Nanobody variants against YedW

The target is the putative transcriptional regulatory protein YedW from Alteromonadales.

Target sequence: MPNSFAFQHTTLEFKILVVEDDNLLNEQMSELLTAQGYAVTSCFDGDDALHLAVTQSFNLILLDVMLPGKDGLTMLNILRSCNNTPVIIVSAKHAEEERIKGLSAGADDYLAKPFNSQELLLRVDSVLRRAFKQDGKAPYVTNIEGLEVDSLHQQVSLHGAVVSFTPIEFGLLHILIKNQGQILLKPFLYQVVLNKRFSQYDRSLDMHMSRIRKKLNNAGWDGTRLQTVHGKGYCIK

Starting nanobody, numbered sequentially rather than by an antibody scheme: QLQLVESGGGLVQAGGSMRLSCAASRNVEYIEMGWHRQAPGKQRELVAKISFVRTNYADSVKGRFTISRDNTKNTVYLQMNSLKVEDTAVYYCAAREYSSLPLYWGQGTQVTVSS

Structure prediction before any mutation:
């Protein structure tokens, strides 16, 4: 497979996150997908993968169920509270119960180990085509009173004018708007968006929320709708 | 299978308080846990639920009931304040590993609120 830096640039639009703790398998999957023209990010850990998935833009996640620590099904369940990025779960051949749980938890397909390269590529192509049909792109854009949050392009705009957000600020805003009206808990926001454990002495979440409110107010959207719920978390009304 | 054991029910006067406990057979940090109730002649209804992500309450109990979790004890609590006769029901602990799967249920505990 050619991997020369002389490889001609294309308008490659699909980014894939590979979450697999086995270094050799992760490299094999990543090289195969890269050879097909996909932009691949490798990840070996579920907490890092959640952080990447909510602070960066991916078109597909390949998610091994058997990860150390927080398993892949738990990750998928949490991820579905954050966004709708297509997911293919990777499971052992004799793990029918895990596959059923994964599809029930919101996976878009599964890939049984062991698999050959053709099967991987066909499932990836199939999921991407279903997810990114022209008439189906609305699930990646949320609009609330002129504020548009585009998770595919990680872009926030108000009445068409771009508002600049950092990856963490975008991740927080997107998750809050996706869950409008619901109180989201601090341990969840810290672990998933900030990639660290919640501590009552850590003020970084509060500082990010303050910056988001200021940016929204400056752009003309009522930032007071982003409410602190003391002792619990945050809510956007 | 996940096993759930409720405790804390009983008789209480209107305006009083009571705390229900639900002990789970394994770690519940990432599991959706909750309380449902069934009054005589009525259908079972959600009271409150808690997950790693959020809490939700039925409108009829907002401001009066609080759900909480102690992961070191694998236990979920329902603090019920300002109890009303209408809160009289069998209260069931429920759990769900993933959002599309069916709930696991405890056996229930009776709560009776007298006027």
């Amino acid at each position: 497979m050619p991997n020369s830096f002389a490889f001609q640039h294309t308008t490659l639009e699909f980014k894939i996150l590979v979450v697999e703790d086995d270094n050799l398998l992760n490299e094999q999957m990543s090289e195969l997908l890269t050879a097909q023209g996909y932009a691949v990010t490798s990840c070996f850990d579920g907490d890092d993968a959640l952080h990447l998935a909510v602070t960066q833009s991916f078109n597909l996640i390949l998610l091994d169920v058997m990860l150390p620590g927080k398993d892949g099904l738990t990750m998928l369940n949490i991820l579905r509270s954050c966004n709708n990025t297509p997911v293919i779960i990777v499971s052992a051949k004799h793990a029918e119960e895990e596959r059923i749980k994964g599809l029930s938890a919101g996976a878009d397909d599964y890939l049984a180990k062991p698999f050959n390269s053709q099967e991987l590529l066909l499932r990836v192509d199939s999921v991407l085509r279903r997810a990114f049909k022209q008439d189906g792109k609305a699930p990646y854009v949320t609009n609330i009173e002129g504020l548009e949050v585009d998770s595919l392009h990680q872009q926030v705009s108000l009445h068409g004018a771009v508002v600049s957000f950092t990856p963490i600020e975008f991740g927080l805003l997107h998750i809050l708007i996706k869950n409008q009206g619901q109180i989201l808990l601090k341990p969840f926001l810290y672990q998933v968006v900030l990639n660290k454990r919640f501590s009552q002495y850590d003020r970084s979440l509060d500082m990010h929320m303050s910056r988001i409110r200021k940016k929204l107010n400056n752009a003309g959207w009522d930032g007071t709708r982003l409410q602190t719920v003391h002792g619990k978390g945050y809510c956007i009304k | 299978q996940l096993q759930l054991v409720e405790s804390g029910g009983g008789l209480v006067q209107a305006g009083g308080s009571m705390r229900l406990s639900c002990a789970a057979s394994r770690n519940v940090e990432y599991i959706e846990m909750g309380w449902h109730r069934q009054a005589p002649g009525k259908q079972r209804e959600l009271v409150a639920k808690i997950s790693f992500v959020r809490t939700n309450y039925a409108d009829s109990v907002k401001g009066r009931f609080t759900i909480s979790r102690d992961n070191t004890k694998n236990t979920v609590y329902l603090q019920m304040n300002s109890l009303k006769v209408e809160d009289t029901a069998v209260y069931y602990c429920a759990a769900r590993e993933y959002s599309s799967l069916p709930l696991y249920w405890g056996q229930g505990t009776q709560v009776t609120v007298s006027s």

All structures and binding outcomes here come from computational prediction, and none has been measured.

Candidate 1. What does the CDR2 substitution Arg54Ala do to the starting nanobody, our first template?

Prediction: Predicted binding is stronger. The arginine hydrogen-bonds to target Asn179 and Gln182 and lies against the latter. Alanine gives up these contacts and rests on target Leu184, which suggests that a small nonpolar group fits here better than a long charged one. This candidate becomes the template.

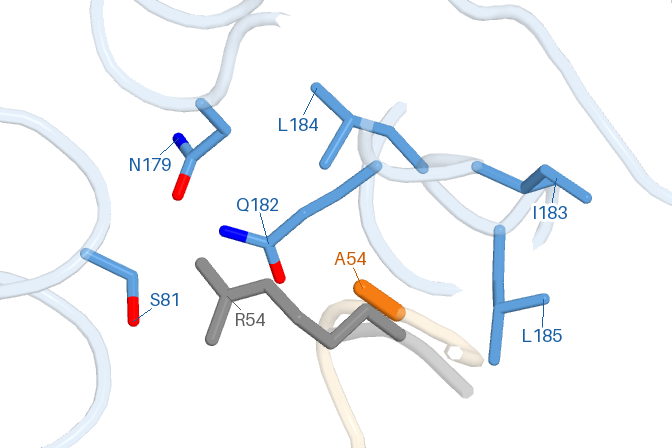
Arg54Ala, with the old side chain in gray, the new one in orange, and target residues including Asn179, Gln182 and Leu184 in blue. Only one of the repeated predictions is pictured each time, with dashes for its possible hydrogen bonds; some don't hold up in repeat predictions, and the text doesn't count them.

Candidate 2. What follows when Phe52Tyr adds a hydroxyl to a ring in CDR2?

Prediction: The substitution strengthens predicted binding. Both rings sit against target Ile78 and Phe188, though tyrosine loses the contact with Gln191. Elsewhere, binder Leu101 meets target Ser104, while binder Tyr57 loses a hydrogen bond to target Lys232. These exchanges do not clearly explain the gain. Tyr52 joins Ala54 in the template.

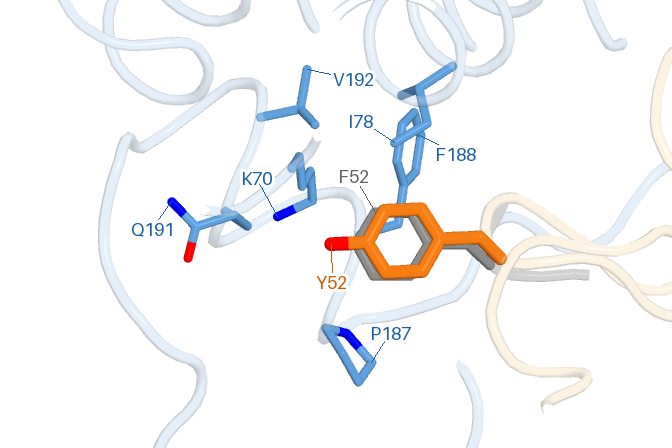
Phe52Tyr, shown with target Ile78, Phe188 and Gln191.

Candidate 3. How does Val53Met, at the next CDR2 position, compare with the template?

Prediction: Predicted binding is far weaker. Valine nestles against target Ser81 and Phe188, and its backbone hydrogen-bonds to that of target Leu185. The variant cannot be placed reliably on the target, so its contacts are unknown. The longer, more flexible methionine may suit this spot less well. The template keeps Val53.

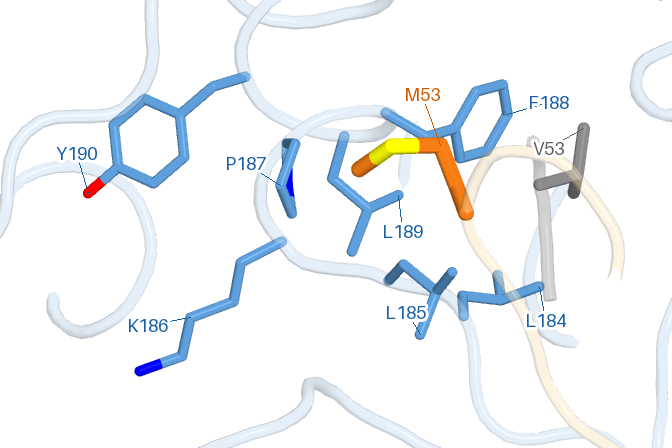
Val53Met laid onto the template's pose, with target Leu184, Leu185 and Phe188.

Candidate 4. What happens when Tyr52Ile trades the CDR2 ring for a branched side chain?

Prediction: Much weaker binding is predicted. Tyrosine touches both Ile78 and Phe188, which lie on separate target helices, whereas isoleucine yields no dependable model of the complex. It is hydrophobic, but probably lacks the reach and flat face to span the pair. Tyr52 stays.

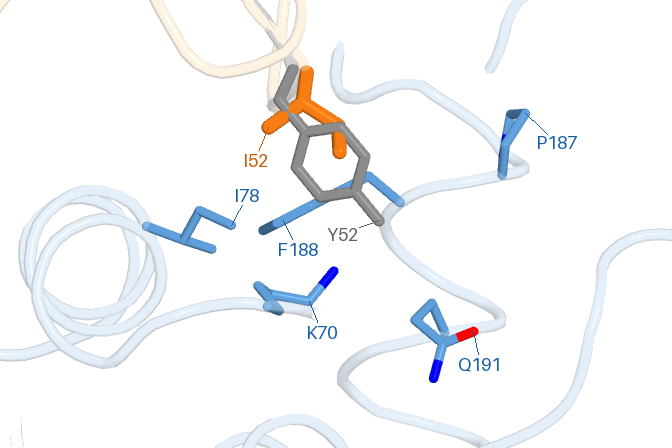
Tyr52Ile, with target Ile78, Pro187 and Phe188.

Candidate 5. How does the nanobody fare with Val53Asn, which puts an amide in CDR2?

Prediction: Its predicted binding is far weaker. Where the variant sits is uncertain, so valine's contacts with target Ser81, Leu185 and Phe188 cannot be followed. Asparagine is close to valine in size, and its polar group is plausibly a poor partner for the target's Phe188 ring. The template is unchanged.

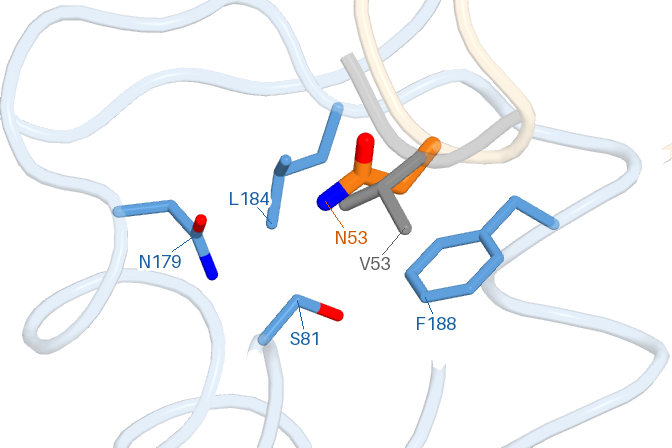
Val53Asn, with target Ser81, Asn179, Leu184 and Phe188.

Candidate 6. What is the effect of Ser99Tyr, a larger side chain in CDR3?

Prediction: Predicted binding is about the same. Serine only grazes target Asn77. The tyrosine variant makes a backbone hydrogen bond with that residue and leans on target Ala105 and Gly106. The added contacts bring no evident benefit, and the template retains Ser99.

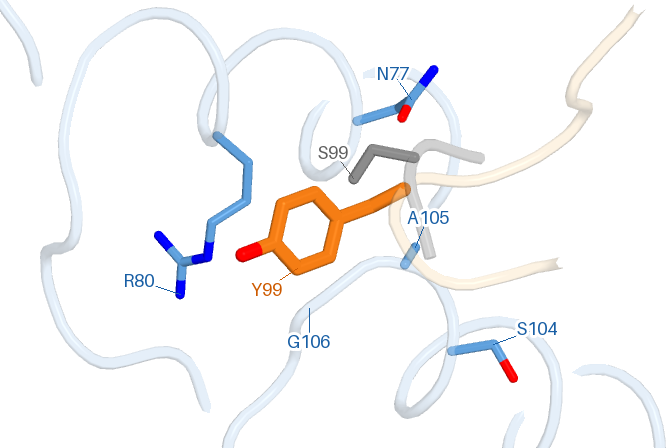
Ser99Tyr, shown with target Asn77, Ala105 and Gly106.

Candidate 7. What comes of Thr55Ile, which makes a CDR2 side chain nonpolar?

Prediction: Binding is predicted to be stronger. Both residues form a main-chain hydrogen bond with the backbone of target Ile183, and isoleucine also presses against Leu185 on the same strand. It keeps threonine's branched shape, and the added hydrophobic contact likely accounts for the gain. The template now carries Arg54Ala + Phe52Tyr + Thr55Ile.

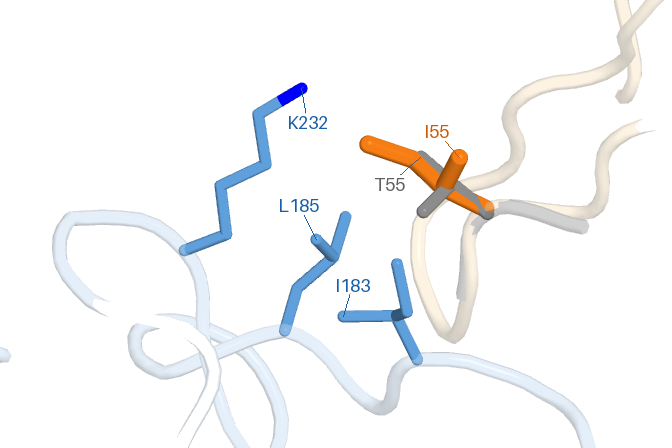
Thr55Ile, with target Ile183, Leu185 and Lys232.

Candidate 8. What happens when Leu101Ser shortens a CDR3 side chain?

Prediction: There is little change in predicted binding. Leucine lies against target Ser104, while serine finds no lasting partner. Nearby, binder Ser99 gains a backbone hydrogen bond to target Asn77. Either the leucine contact matters little or the new bond offsets its loss. Leu101 remains in the template.

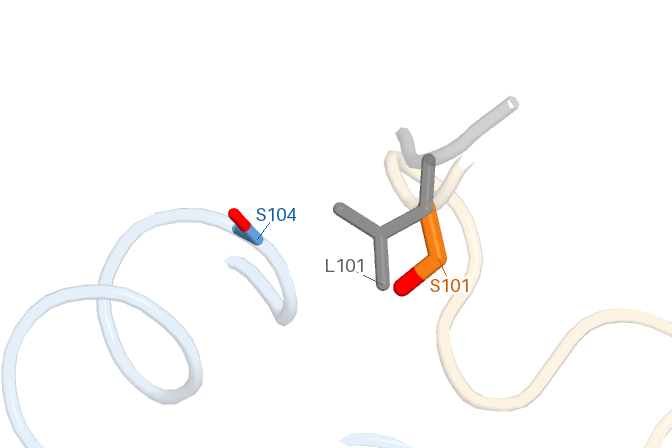
Leu101Ser, shown with target Ser104.

Candidate 9. How does Ser100Gln, a longer polar residue in CDR3, compare?

Prediction: Predicted binding holds roughly level. Serine's hydrogen bond to the backbone of target Ser104 gives way to glutamine resting against the same residue. The two interactions appear to be of similar worth, and the substitution is not carried forward.

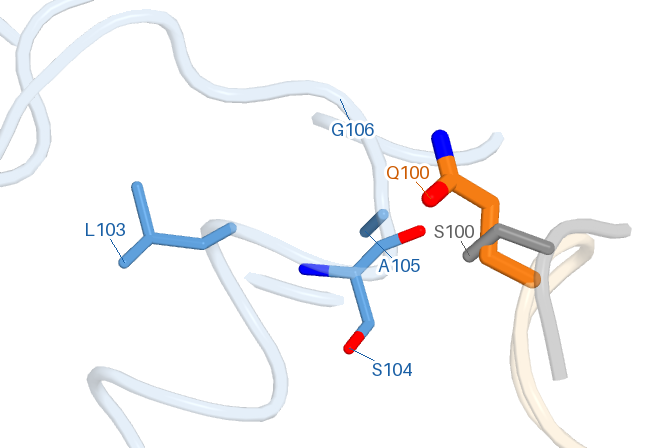
Ser100Gln, with target Leu103, Ser104, Ala105 and Gly106.

Candidate 10. What does Tyr52Leu do in CDR2?

Prediction: It makes predicted binding far weaker. Leucine preserves tyrosine's contact with target Ile78 but loses Phe188, supporting the idea that a ring is needed to engage both. Binder Lys62 also comes close to target Lys237, where the two positive charges may repel. The template keeps its tyrosine.

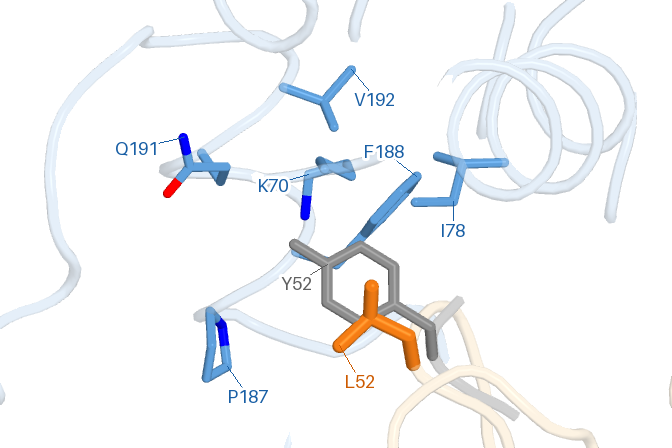
Tyr52Leu, with target Ile78, Phe188 and Val192.

Candidate 11. What if Tyr52Lys places a positive charge at that position?

Prediction: Predicted binding is much weaker. Lysine loses target Ile78 and merely brushes Leu185, Phe188 and Gln191. Binder Ala54 also parts from target Gln182, and binder Tyr98 from target Asn77. A flexible charged chain seems a poor match for this hydrophobic patch, and the candidate is set aside.

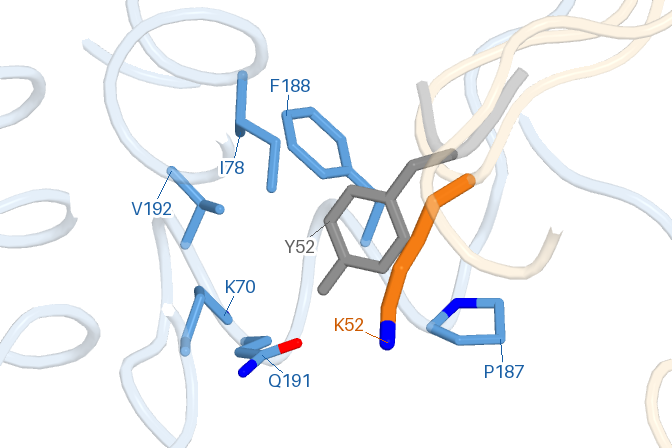
Tyr52Lys, with target Lys70, Ile78, Phe188 and Gln191.

Candidate 12. Where does the CDR3 substitution Ser99Gln leave the design?

Prediction: Predicted binding is essentially unchanged. Glutamine, like serine, makes only glancing contact with target Asn77. Together with the tyrosine variant, this suggests that the side chain here contributes little. Ser99 stays.

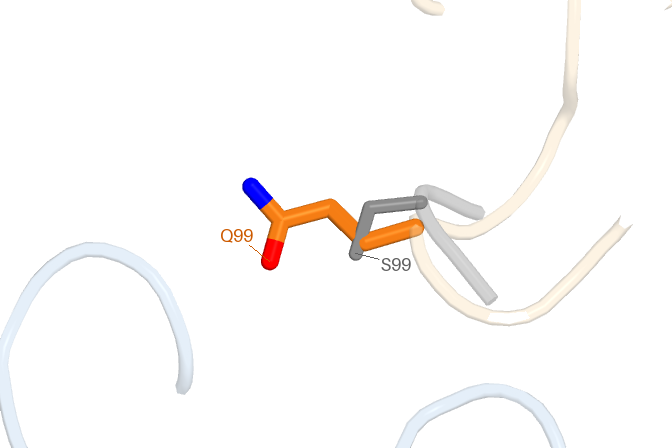
Ser99Gln, with no target residue close enough to be drawn.

Candidate 13. What follows from Ser51Arg, which brings a long charged side chain into CDR2?

Prediction: Far weaker binding is expected. Serine sits just within reach of target Leu185, and the arginine variant has no trustworthy placement from which to read contacts. Its bulk or charge might disturb the loop that presents binder Tyr52 and Val53, but the cause is unresolved. The template retains Ser51.

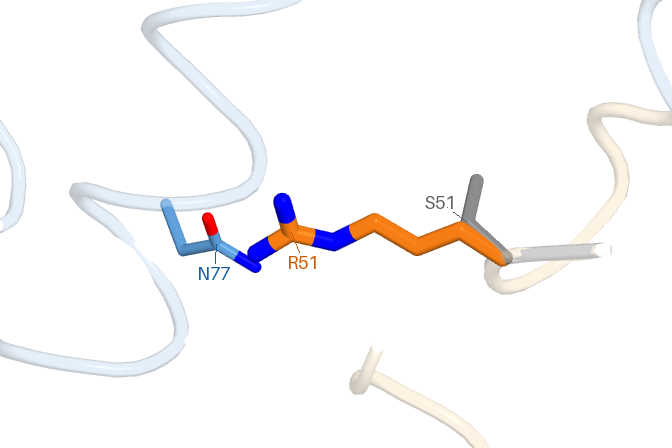
Ser51Arg laid onto the template's pose, with target Asn77.

Candidate 14. How does Ala54Phe, an added ring in CDR2, compare with the template?

Prediction: Predicted binding is far weaker. In the current template, alanine tucks against target Gln182. Phenylalanine holds no consistent contact, and the nanobody shifts on the target. Since alanine also outperforms arginine, this position seems to favor a small residue. Ala54 is kept.

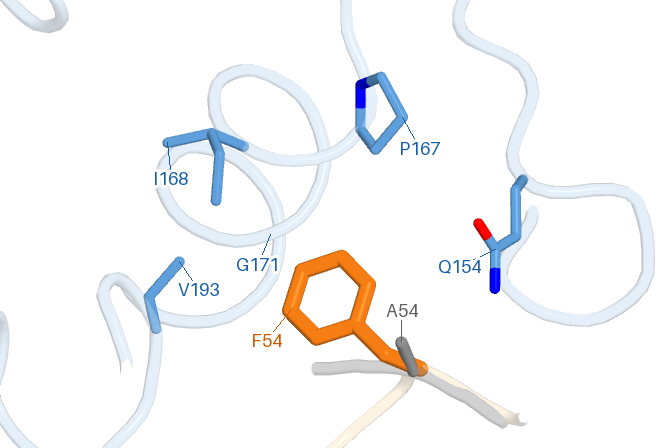
Ala54Phe, with the template laid onto the variant's pose and target Gln154, Pro167 and Ile168 among the residues drawn.

Candidate 15. What happens when Glu97Tyr replaces a CDR3 acid with an aromatic residue?

Prediction: Predicted binding is weaker. Glutamate forms a salt bridge with target Lys101 in the starting design, although in the current template it only skims Lys101 and Asn77. Tyrosine retains just the faint Asn77 contact, and binder Tyr98 loses its hold on target Lys101. New contacts from binder Ile55 and Ile67 to target Lys232 do not compensate. The acid may help keep CDR3 near target Lys101, and it stays in the template.

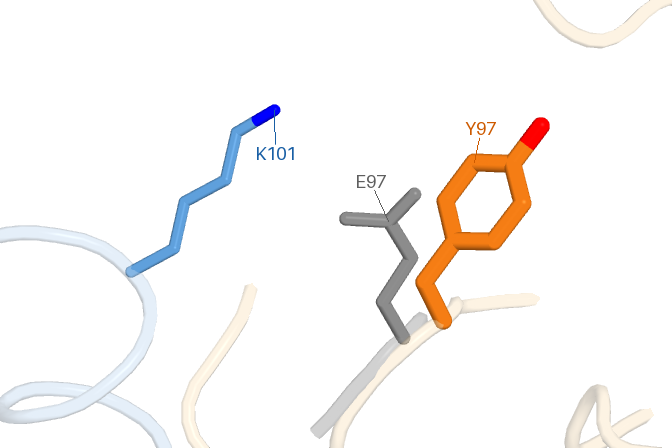
Glu97Tyr, shown with target Lys101.

Candidate 16. What does Val53Met do in CDR2 now that the template carries Ile55?

Prediction: The result is weaker predicted binding, though the drop is smaller than before. Methionine keeps valine's contacts with target Ser81 and Phe188 and the backbone bond to Leu185, and also reaches Asn179 and Leu184. Binder Ile55 gains contact with target Lys232, but Tyr30 in CDR1 comes away from target Ile78. The longer side chain may be accommodated at a cost to the fit elsewhere. Val53 remains.

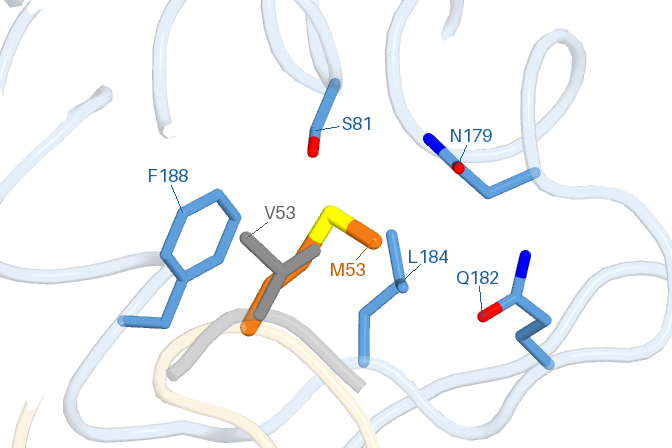
Val53Met, with target Ser81, Asn179, Leu184 and Phe188.

Candidate 17. What is the effect of Tyr57Ile, farther along CDR2?

Prediction: Predicted binding stays much the same. Tyrosine has only marginal contact with target Ile183, and isoleucine has no persistent partner, while binder Ile67 gains a backbone hydrogen bond to target Lys232. Position 57 appears peripheral, and the template is left as it is.

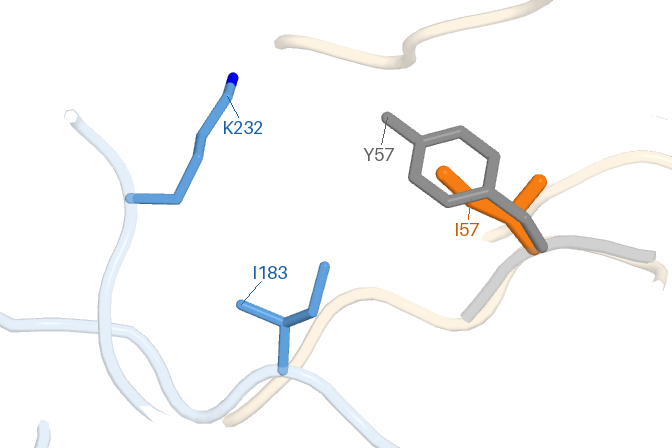
Tyr57Ile, with target Ile183 and Lys232.

The best design overall is candidate 7, Phe52Tyr + Arg54Ala + Thr55Ile. Its predicted binding is far stronger than that of the starting nanobody, and its interface is modelled with confidence.

Final sequence: QLQLVESGGGLVQAGGSMRLSCAASRNVEYIEMGWHRQAPGKQRELVAKISYVAINYADSVKGRFTISRDNTKNTVYLQMNSLKVEDTAVYYCAAREYSSLPLYWGQGTQVTVSS

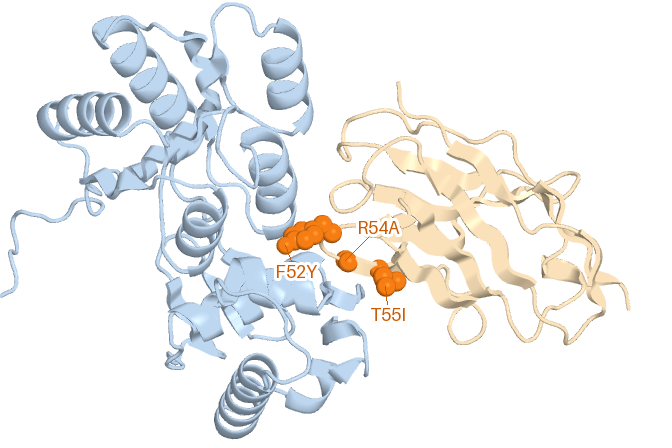
The whole final complex, with the target in pale blue, the binder in pale orange and the side chains that differ from the start as orange spheres.

The predictions favor a binder whose CDR2 fits closely against this target, with positions 53 and 55 hydrogen-bonding backbone to backbone with target Leu185 and Ile183. Position 52 does best with an aromatic ring, tyrosine ahead of phenylalanine, spanning target Ile78 and Phe188. The preferred neighbors are a compact, nonpolar valine at 53, a small alanine at 54 and a hydrophobic isoleucine at 55 against target Leu185.

Two other binder tyrosines extend the modelled interface, though neither is tested by substitution. Tyr30 hydrogen-bonds to target Lys70 and lies against Thr74 and Ile78, while Tyr98 contacts target Leu73, Asn77, Lys101 and Ala105. Glutamate is favored over tyrosine at binder position 97. Positions 57, 99, 100 and 101 tolerate the substitutions tried without clear gain.

For strong predicted binding, avoid aliphatic or positively charged replacements at binder position 52, a longer or polar residue at 53, bulky residues at 51 and 54, and trading the acid at 97 for a ring. Extra contacts alone are a poor guide, because the predictions favor side chains that fit their own site and preserve the surrounding interface.